# Nanobody variants against a bacterial RNA-binding S4 domain protein

The target, an RNA-binding S4 domain protein from bacteria: METDPNERDAKPLRLDHFLKLAGFVDTGGQAKMLIQSGEVLVNGQLETRRRRQLQPGDVIQLGEYEASVELEEDDEDDSE

The starting nanobody, numbered sequentially along its chain: DVQLVESGGGLVQAGGSLRLSCAASGFLSEDDYLYWGRQAPGKGREWVSFITRDGGYIAYASSVKGRFTISRDNAKNTLYLQMNNLKPEDTALYYCAKGRDYDDTIIYSWGQGTQVTVSS

Structure prediction before any mutation:
């Protein structure tokens, strides 16, 4: 086991967590039901795994709602 | 206790820009996430964007993608929303919120909101 717990363990953004965070559902059980019933597309393709890890560039669709995922830019501050 | 205070709202012409700030006082855990939402008159709340504190993942509603940019300054415990190319349909009370996952439930702490009005 590494001596640095949590050092590189930034939590991935899971599809079920995304649905709760964006307010599409109130609970993880609701997220699971939507995902496993085939209501959610990732990048235009059906995704039934609630623990799908989202990556920058992914587009999530639920009915008429659509959202995109990005990664926060580097802290280089090259815009200043 | 964490208190969330929004600022930066106002009246702006269509096509204009505003930058909203949300100052968090108190402790923010690594498990906390921050987001922007809005509520237009006579409508329900609409999610706008969030950023995770861990991992730096950002998500945008498609209605604002390319026009709004979420960012944060961890040293100041401050969340920002840069809004460009504003449209009348962006008129709403904008609020920030903090959530934490307890089991299958996210607990929300909410700011009071800052009004953004976009005239045509």
């Amino acid at each position: 086991m590494e001596t640095d717990p949590n050092e590189r363990d930034a939590k991935p953004l899971r599809l079920d967590h995304f649905l709760k965070l964006a307010g599409f559902v109130d609970t993880g059980g609701q997220a699971k039901m939507l995902i496993q019933s085939g209501e959610v597309l990732v990048n235009g393709q059906l995704e039934t795994r609630r623990r799908r890890q989202l990556q920058p560039g992914d587009v999530i669709q639920l009915g008429e709602y659509e959202a995109s995922v990005e990664l926060e830019e580097d802290d280089e501050d090259d815009s200043e | 206790d964490v208190q969330l205070v929004e600022s930066g709202g106002g009246l702006v012409q269509a096509g204009g820009s505003l930058r909203l700030s949300c100052a968090a006082s108190g402790f923010l855990s690594e498990d906390d996430y921050l987001y922007w939402g809005r509520q237009a008159p006579g409508k329900g709340r609409e999610w706008v964007s969030f950023i995770t504190r861990d991992g730096g993942y950002i998500a945008y509603a498609s209605s604002v993608k390319g026009r709004f940019t979420i960012s944060r300054d961890n040293a100041k415990n401050t969340l920002y929303l840069q809004m460009n190319n504003l449209k009348p349909e962006d008129t709403a009370l904008y609020y920030c919120a903090k959530g934490r996952d307890y089991d299958d439930t996210i607990i929300y702490s909410w700011g009071q909101g800052t009004q953004v009005t976009v005239s045509s």

All structures here are predicted, and the binding outcomes are computed from them rather than measured.

## CDR2 and its neighbors

Trial 1 makes the swap I58Q, and predicted affinity falls sharply. In the starting design, our first template, binder Ile58 pairs its backbone with target Glu70 and lies against Glu70 and Glu72. The Gln58 variant cannot be placed reliably on the target. A branched, nonpolar side chain probably supports this strand pairing better than a flexible, polar one.

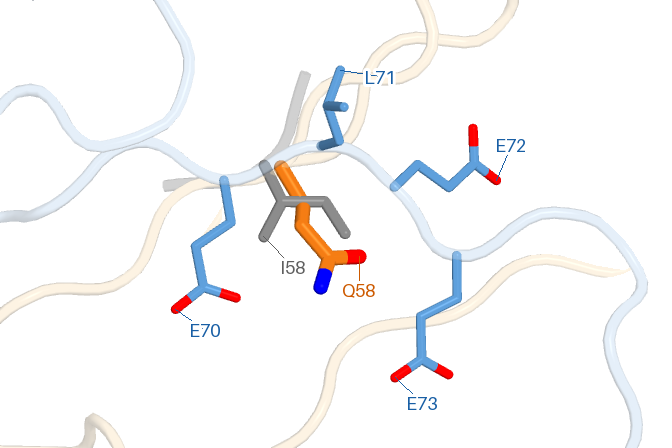
I58Q beside target Glu70 to Glu73, with the old side chain gray, the new one orange and target residues blue. Each close-up shows one of several predicted models, with close polar atoms joined by dashes; the discussion ignores those that don't recur across predictions.

Trial 2, D54P, is predicted to be neutral, and the template stays. Binder Asp54 touches target Ala10 and hydrogen-bonds to the Lys11 backbone, whereas proline makes no lasting contact. Binder Phe50 also loses target Leu13, Ile58 loses its packing against Glu70, and Arg72 its salt bridge to Glu72, so these contacts appear dispensable.

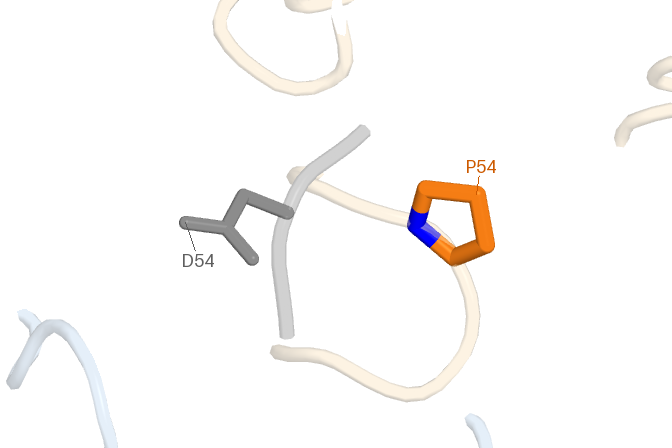
D54P, with the old binder overlaid on the new pose.

Trial 3 combines Y35V and F50Y, and the modelled interaction gets much weaker. Binder Tyr35, in CDR1, only grazes target Leu21, but Phe50 sits on a hydrophobic patch of target Leu13, Phe18, Leu21 and Ala22. The variant has no dependable pose. Burying a hydroxyl in that patch could be costly, though neither swap is tested alone.

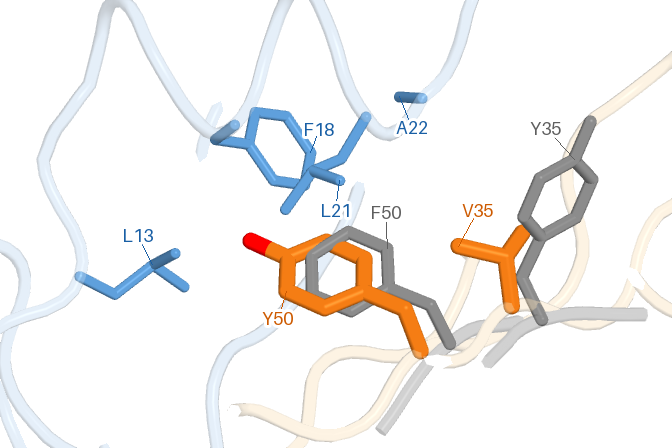
Y35V and F50Y with target Leu13, Phe18, Leu21 and Ala22.

In trial 4, D54A leaves predicted affinity about level and is not kept. Alanine gives up the hydrogen bond to the backbone of target Lys11 and merely brushes that residue. Like proline, it suggests that binder Asp54 contributes little in this template.

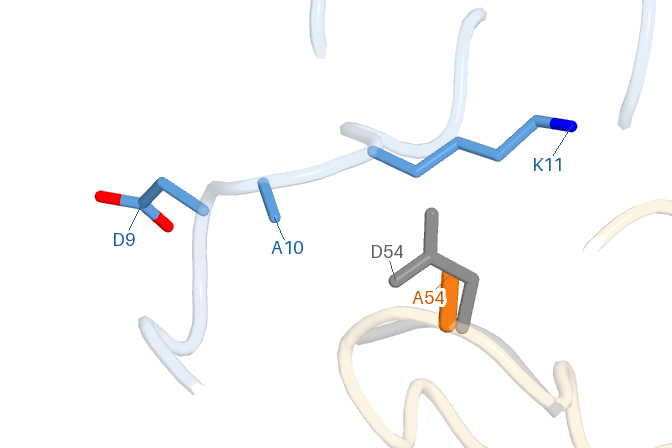
D54A near target Asp9, Ala10 and Lys11.

Trial 5 pairs I51H with G56R and is expected to hurt. Binder His51 touches target Glu72 as isoleucine does. Arg56 keeps glycine's backbone bond to Glu72, reaches target Asp9 and forms a salt bridge with Asp78. Packing elsewhere shifts, with binder Trp47 gaining target Phe24 and Phe50 losing Leu13. Added contacts thus need not improve a design, and the cost here cannot be assigned to either swap.

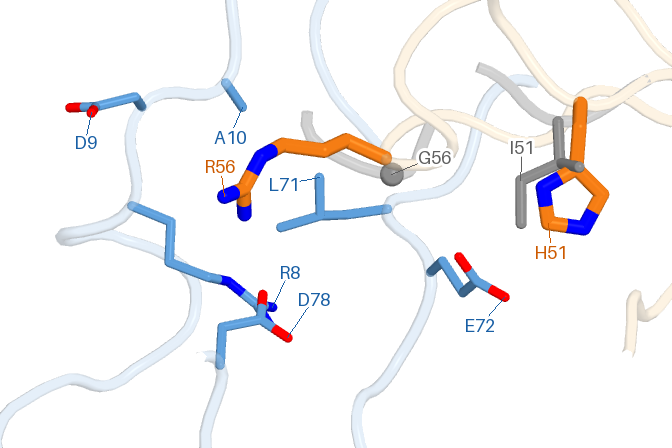
I51H and G56R with target residues including Asp9, Glu72 and Asp78.

Trial 6, F50I, is predicted to diminish binding. Binder Phe50 spans target Leu13, Phe18, Leu21 and Ala22, while the isoleucine variant settles into no reliable arrangement. Being hydrophobic seems insufficient: this patch probably favors the breadth of an aromatic ring.

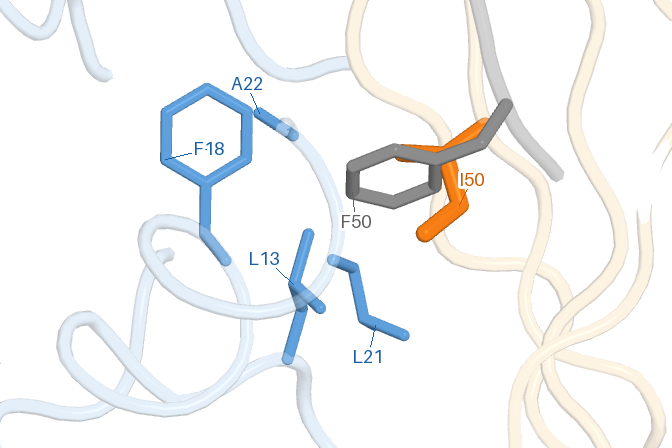
F50I facing target Leu13, Phe18, Leu21 and Ala22.

With I58L in trial 7, predicted affinity falls. Binder Leu58 retains isoleucine's contacts with target Glu70 and Glu72 and adds Leu71, so the local contacts do not explain the result. Isoleucine branches at its beta carbon and favors an extended backbone, which may be why it outranks both leucine and glutamine.

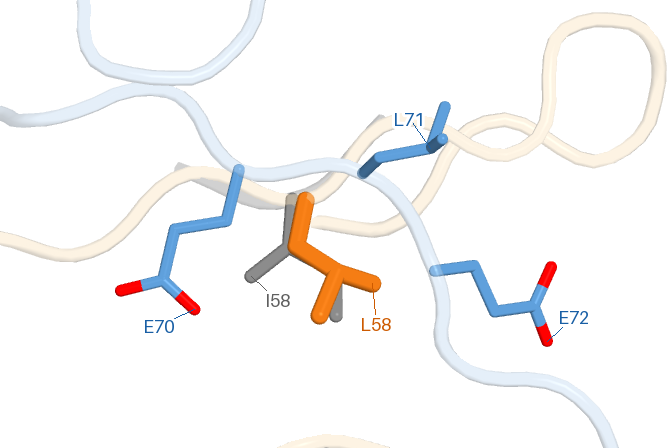
I58L alongside target Glu70, Leu71 and Glu72.

## Around the target helix bearing His17 and Leu21

Trial 8, D103Y, is predicted to boost binding, and the variant becomes the template. Neither aspartate nor tyrosine at this CDR3 position holds a contact with the target. Elsewhere, binder Tyr33 gains packing and a hydrogen bond with target His17, and Asp104 gains Thr27, while Asp54 loses Ala10. The benefit is presumably indirect, perhaps through a change in the loop's shape or charge.

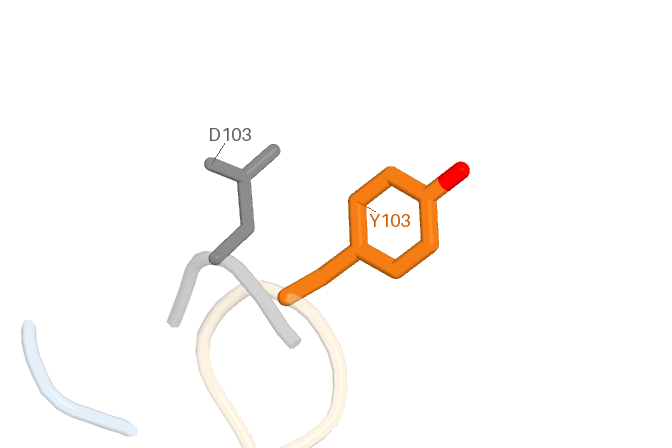
D103Y, with no target residue near enough to draw.

Trial 9 introduces Y33G, which is predicted to be deleterious. Binder Tyr33 hydrogen-bonds to target His17 and rests against His17 and Leu21, and glycine keeps none of this. Tyrosine likely suits this mixed surface because it offers both a ring for packing and a polar tip.

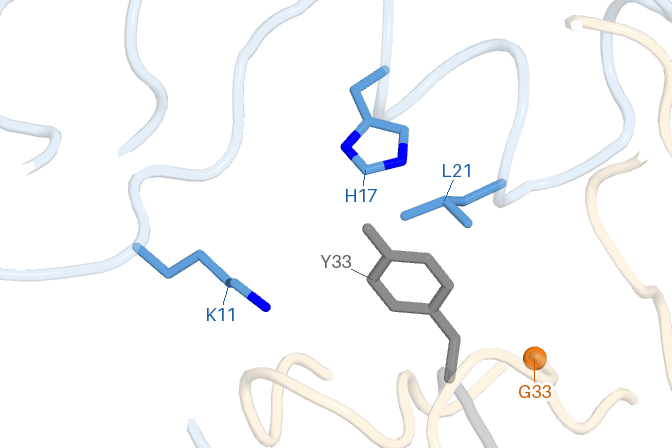
Y33G near target Lys11, His17 and Leu21.

In trial 10, D101Y weakens the modelled interaction. Binder Asp101 hydrogen-bonds to target His17 and forms a salt bridge with Lys20, whereas tyrosine simply leans on Lys20. Binder Tyr33 loses its hold on His17 too. A small acidic side chain appears better matched to this basic area than a bulky neutral one.

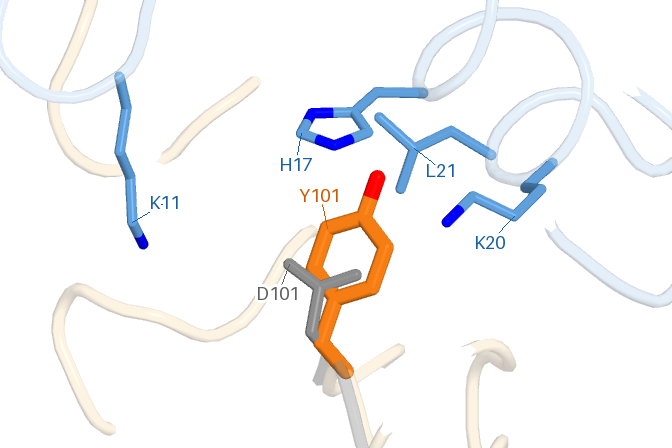
D101Y with target Lys11, His17, Lys20 and Leu21.

Trial 11, A59T, is expected to hurt. Both side chains touch target Phe18, but with threonine, binder Tyr33 loses its hydrogen bond to His17. New contacts from binder Tyr35 to Leu21 and Asp101 to Lys11 evidently do not compensate. The extra bulk may nudge a close-fitting interface out of position.

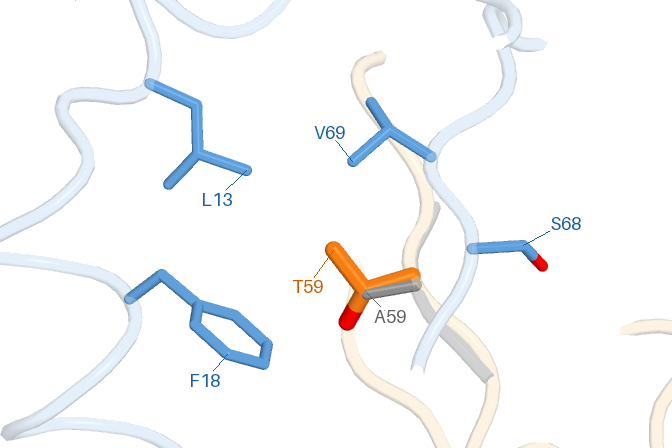
A59T among target Leu13, Phe18, Ser68 and Val69.

Trial 12 makes the swap Y35E, and predicted affinity rises, so Glu35 joins Tyr103 in the template. Binder Tyr35 has no persistent contact at this stage, and glutamate only skims target Leu21. The salt bridge from binder Asp101 to target Lys20 even disappears. These contacts leave the gain unexplained.

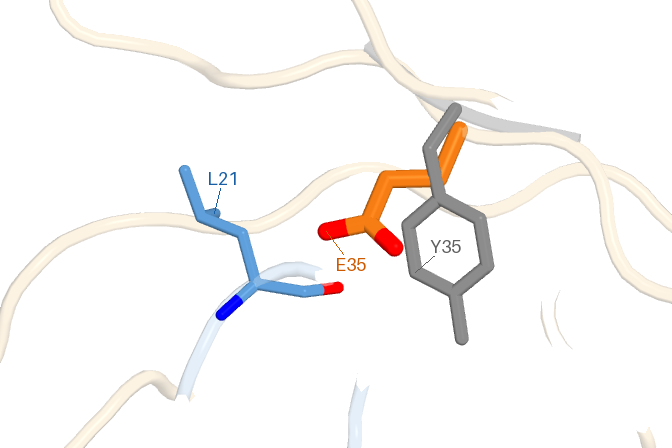
Y35E near target Leu21.

## CDR2 between the target's loop and strand

Trial 13, Y57K, is predicted to diminish binding greatly. Binder Tyr57 nestles against Pro12 and Leu13 of a target loop and Leu71 of the strand. With lysine, the position of the nanobody becomes uncertain. A charged, flexible chain is probably a poor substitute for a ring among these nonpolar residues.

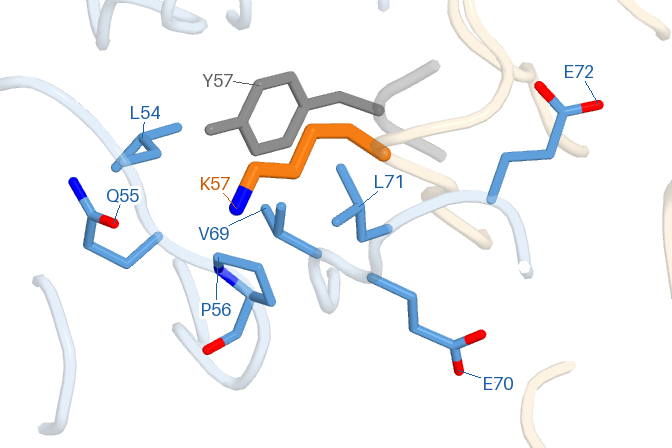
Y57K overlaid on the earlier design's pose, with target residues including Leu54, Pro56, Val69 and Leu71.

With G56M in trial 14, the modelled interaction gets weaker. The backbone bond to target Glu72 survives, but methionine adds no contact, and binder Ile58 loses packing against Glu70. That loss is tolerated in trial 2, so it is an incomplete explanation. Glycine may allow a backbone shape that neither methionine nor the earlier arginine adopts easily.

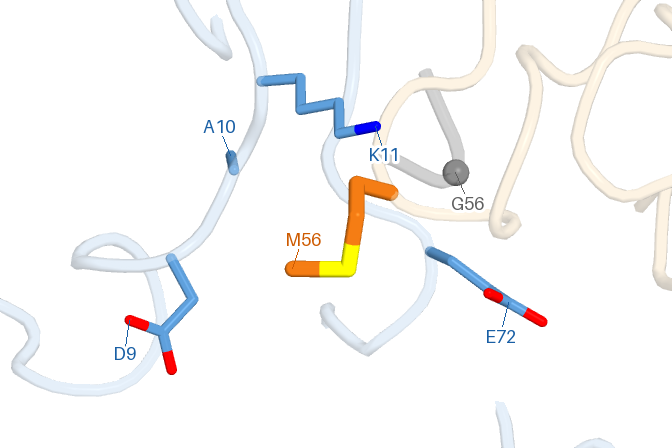
G56M near target Asp9, Ala10, Lys11 and Glu72.

Trial 15 joins F50Y to Y57L, and predicted affinity falls steeply. Binder residue 50 keeps target Leu13 and Leu21 but loses Phe18 and Ala22. Residue 57 keeps Leu13 but loses Pro12 and Leu71. Hydrophobic coverage shrinks at both sites, so either swap could be responsible, although F50Y also appears in the large drop of trial 3.

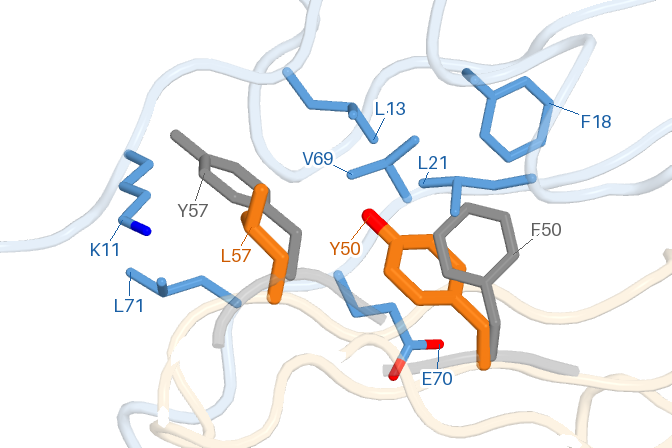
F50Y and Y57L with target residues including Leu13, Phe18, Leu21 and Leu71.

## The target helix and its flanking loops

Trial 16, Y33N with I106Q, is predicted to be deleterious. Binder Asn33 loses tyrosine's grip on target His17 and scarcely reaches Leu21, while Gln106 gives up isoleucine's contacts with Lys20 and Leu21. Binder Asp101 and Asp104 also lose hydrogen bonds to His17 and Gly28, respectively. Both swaps take nonpolar surface away from the helix, a plausible cause, but their shares cannot be separated.

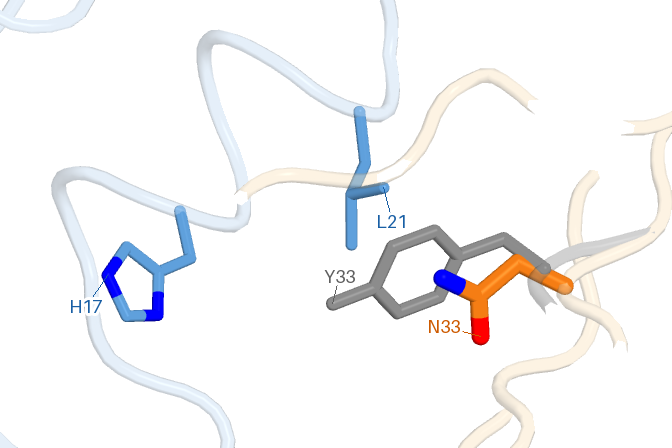
Y33N beside target His17 and Leu21.

In trial 17, D104N is expected to hurt. Binder Asp104 fits against target Thr27 and Gly28 and hydrogen-bonds to the backbone of Gly28 and Gly29. Asparagine keeps the bonds to Gly28 but loses the rest. These glycines begin a helix, where exposed backbone NH groups often welcome a negative charge, which may explain the preference for aspartate.

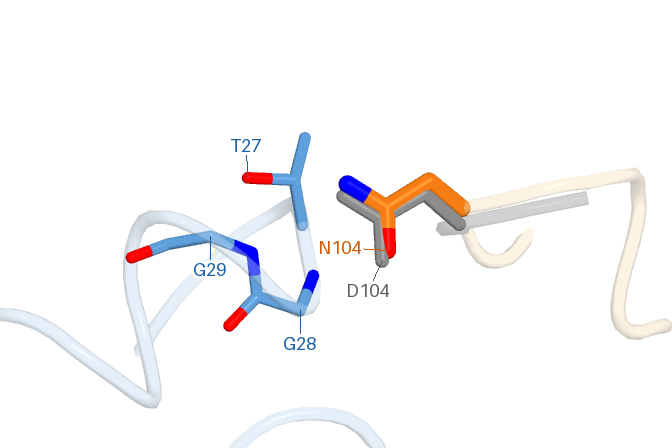
D104N at target Thr27, Gly28 and Gly29.

Trial 18, T105K, is predicted to be neutral and is not carried forward. Binder Thr105 hydrogen-bonds to the backbone of target Asp26, while lysine instead lies against Thr27. The trade may be even, or neither contact may matter much.

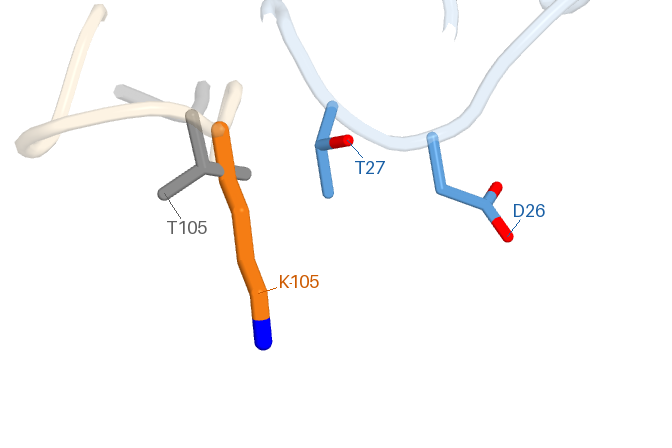
T105K beside target Asp26 and Thr27.

Trial 19 combines R53L and Y57F, and the modelled interaction gets stronger, so both are kept. Binder residue 53 has no stable target contact before or after, and Phe57 preserves tyrosine's contacts with target Pro12, Leu13 and Leu71. Target Lys11 gains a hydrogen bond from binder Tyr33, another to its backbone from Asp54, and a salt bridge with Asp101. Removing a positive charge might let Lys11 approach, or dropping the hydroxyl might suit the nonpolar site, but neither swap is isolated.

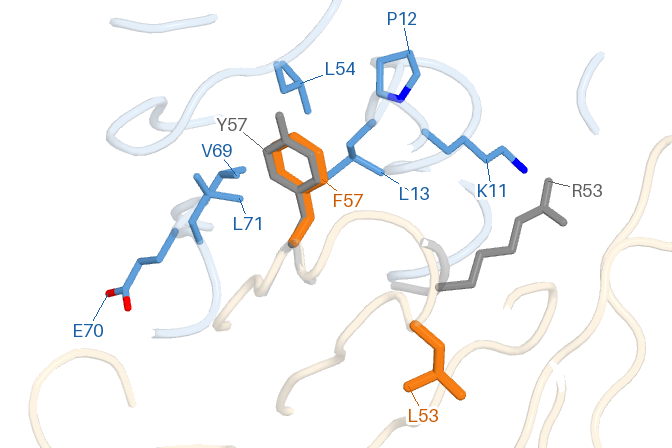
R53L and Y57F with target residues including Lys11, Pro12, Leu13 and Leu71.

## The whole interface

The best design carries Y35E, R53L, Y57F and D103Y, and its predicted binding is far stronger than that of the starting nanobody.

Its sequence: DVQLVESGGGLVQAGGSLRLSCAASGFLSEDDYLEWGRQAPGKGREWVSFITLDGGFIAYASSVKGRFTISRDNAKNTLYLQMNNLKPEDTALYYCAKGRDYYDTIIYSWGQGTQVTVSS

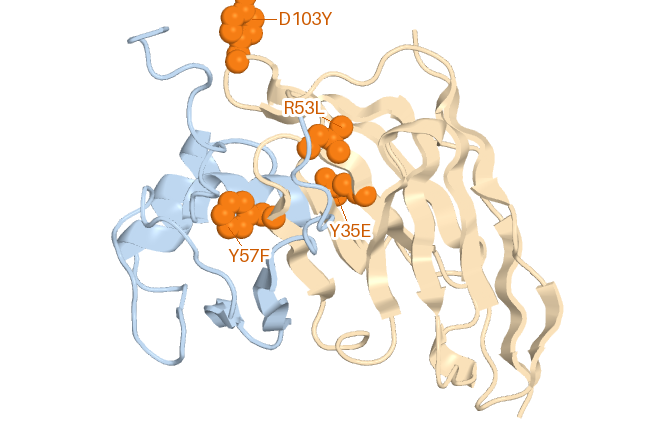
The final complex, with the target pale blue, the binder pale orange and the side chains changed by Y35E, R53L, Y57F and D103Y as orange spheres.

The predictions favor a binder that covers the target's hydrophobic surface with aromatic rings: Phe50 over target Leu13, Phe18 and Leu21, and Phe57 or Tyr57 against Pro12, Leu13 and Leu71. Binder Trp47, never varied, extends this coverage. Beside it, the backbones of binder Gly56, Ile58, Tyr60 and Ser62 pair with the target from Glu72 back to Glu66. Among the residues tried, this stretch does best with glycine at 56, beta-branched isoleucine at 58 and small alanine at 59.

Around that core, the models prefer specific polar partners: binder Tyr33 and Asp101 for target His17 and the nearby lysines, and Asp104 for the backbone at Gly28 and Gly29. Binder positions 54 and 105 tolerate the swaps tried. Tyr103 and Glu35 are expected to help despite little or no direct contact.

The changes to avoid, by these predictions, are removing the rings at binder positions 33, 50 or 57, putting polar or charged side chains at 57 or 58 in place of the ring or the isoleucine, adding bulk at 56 or 59, and neutralizing the acids at 101 or 104. A hydroxyl on the ring at 50 is also suspect, though it is tested only alongside other swaps.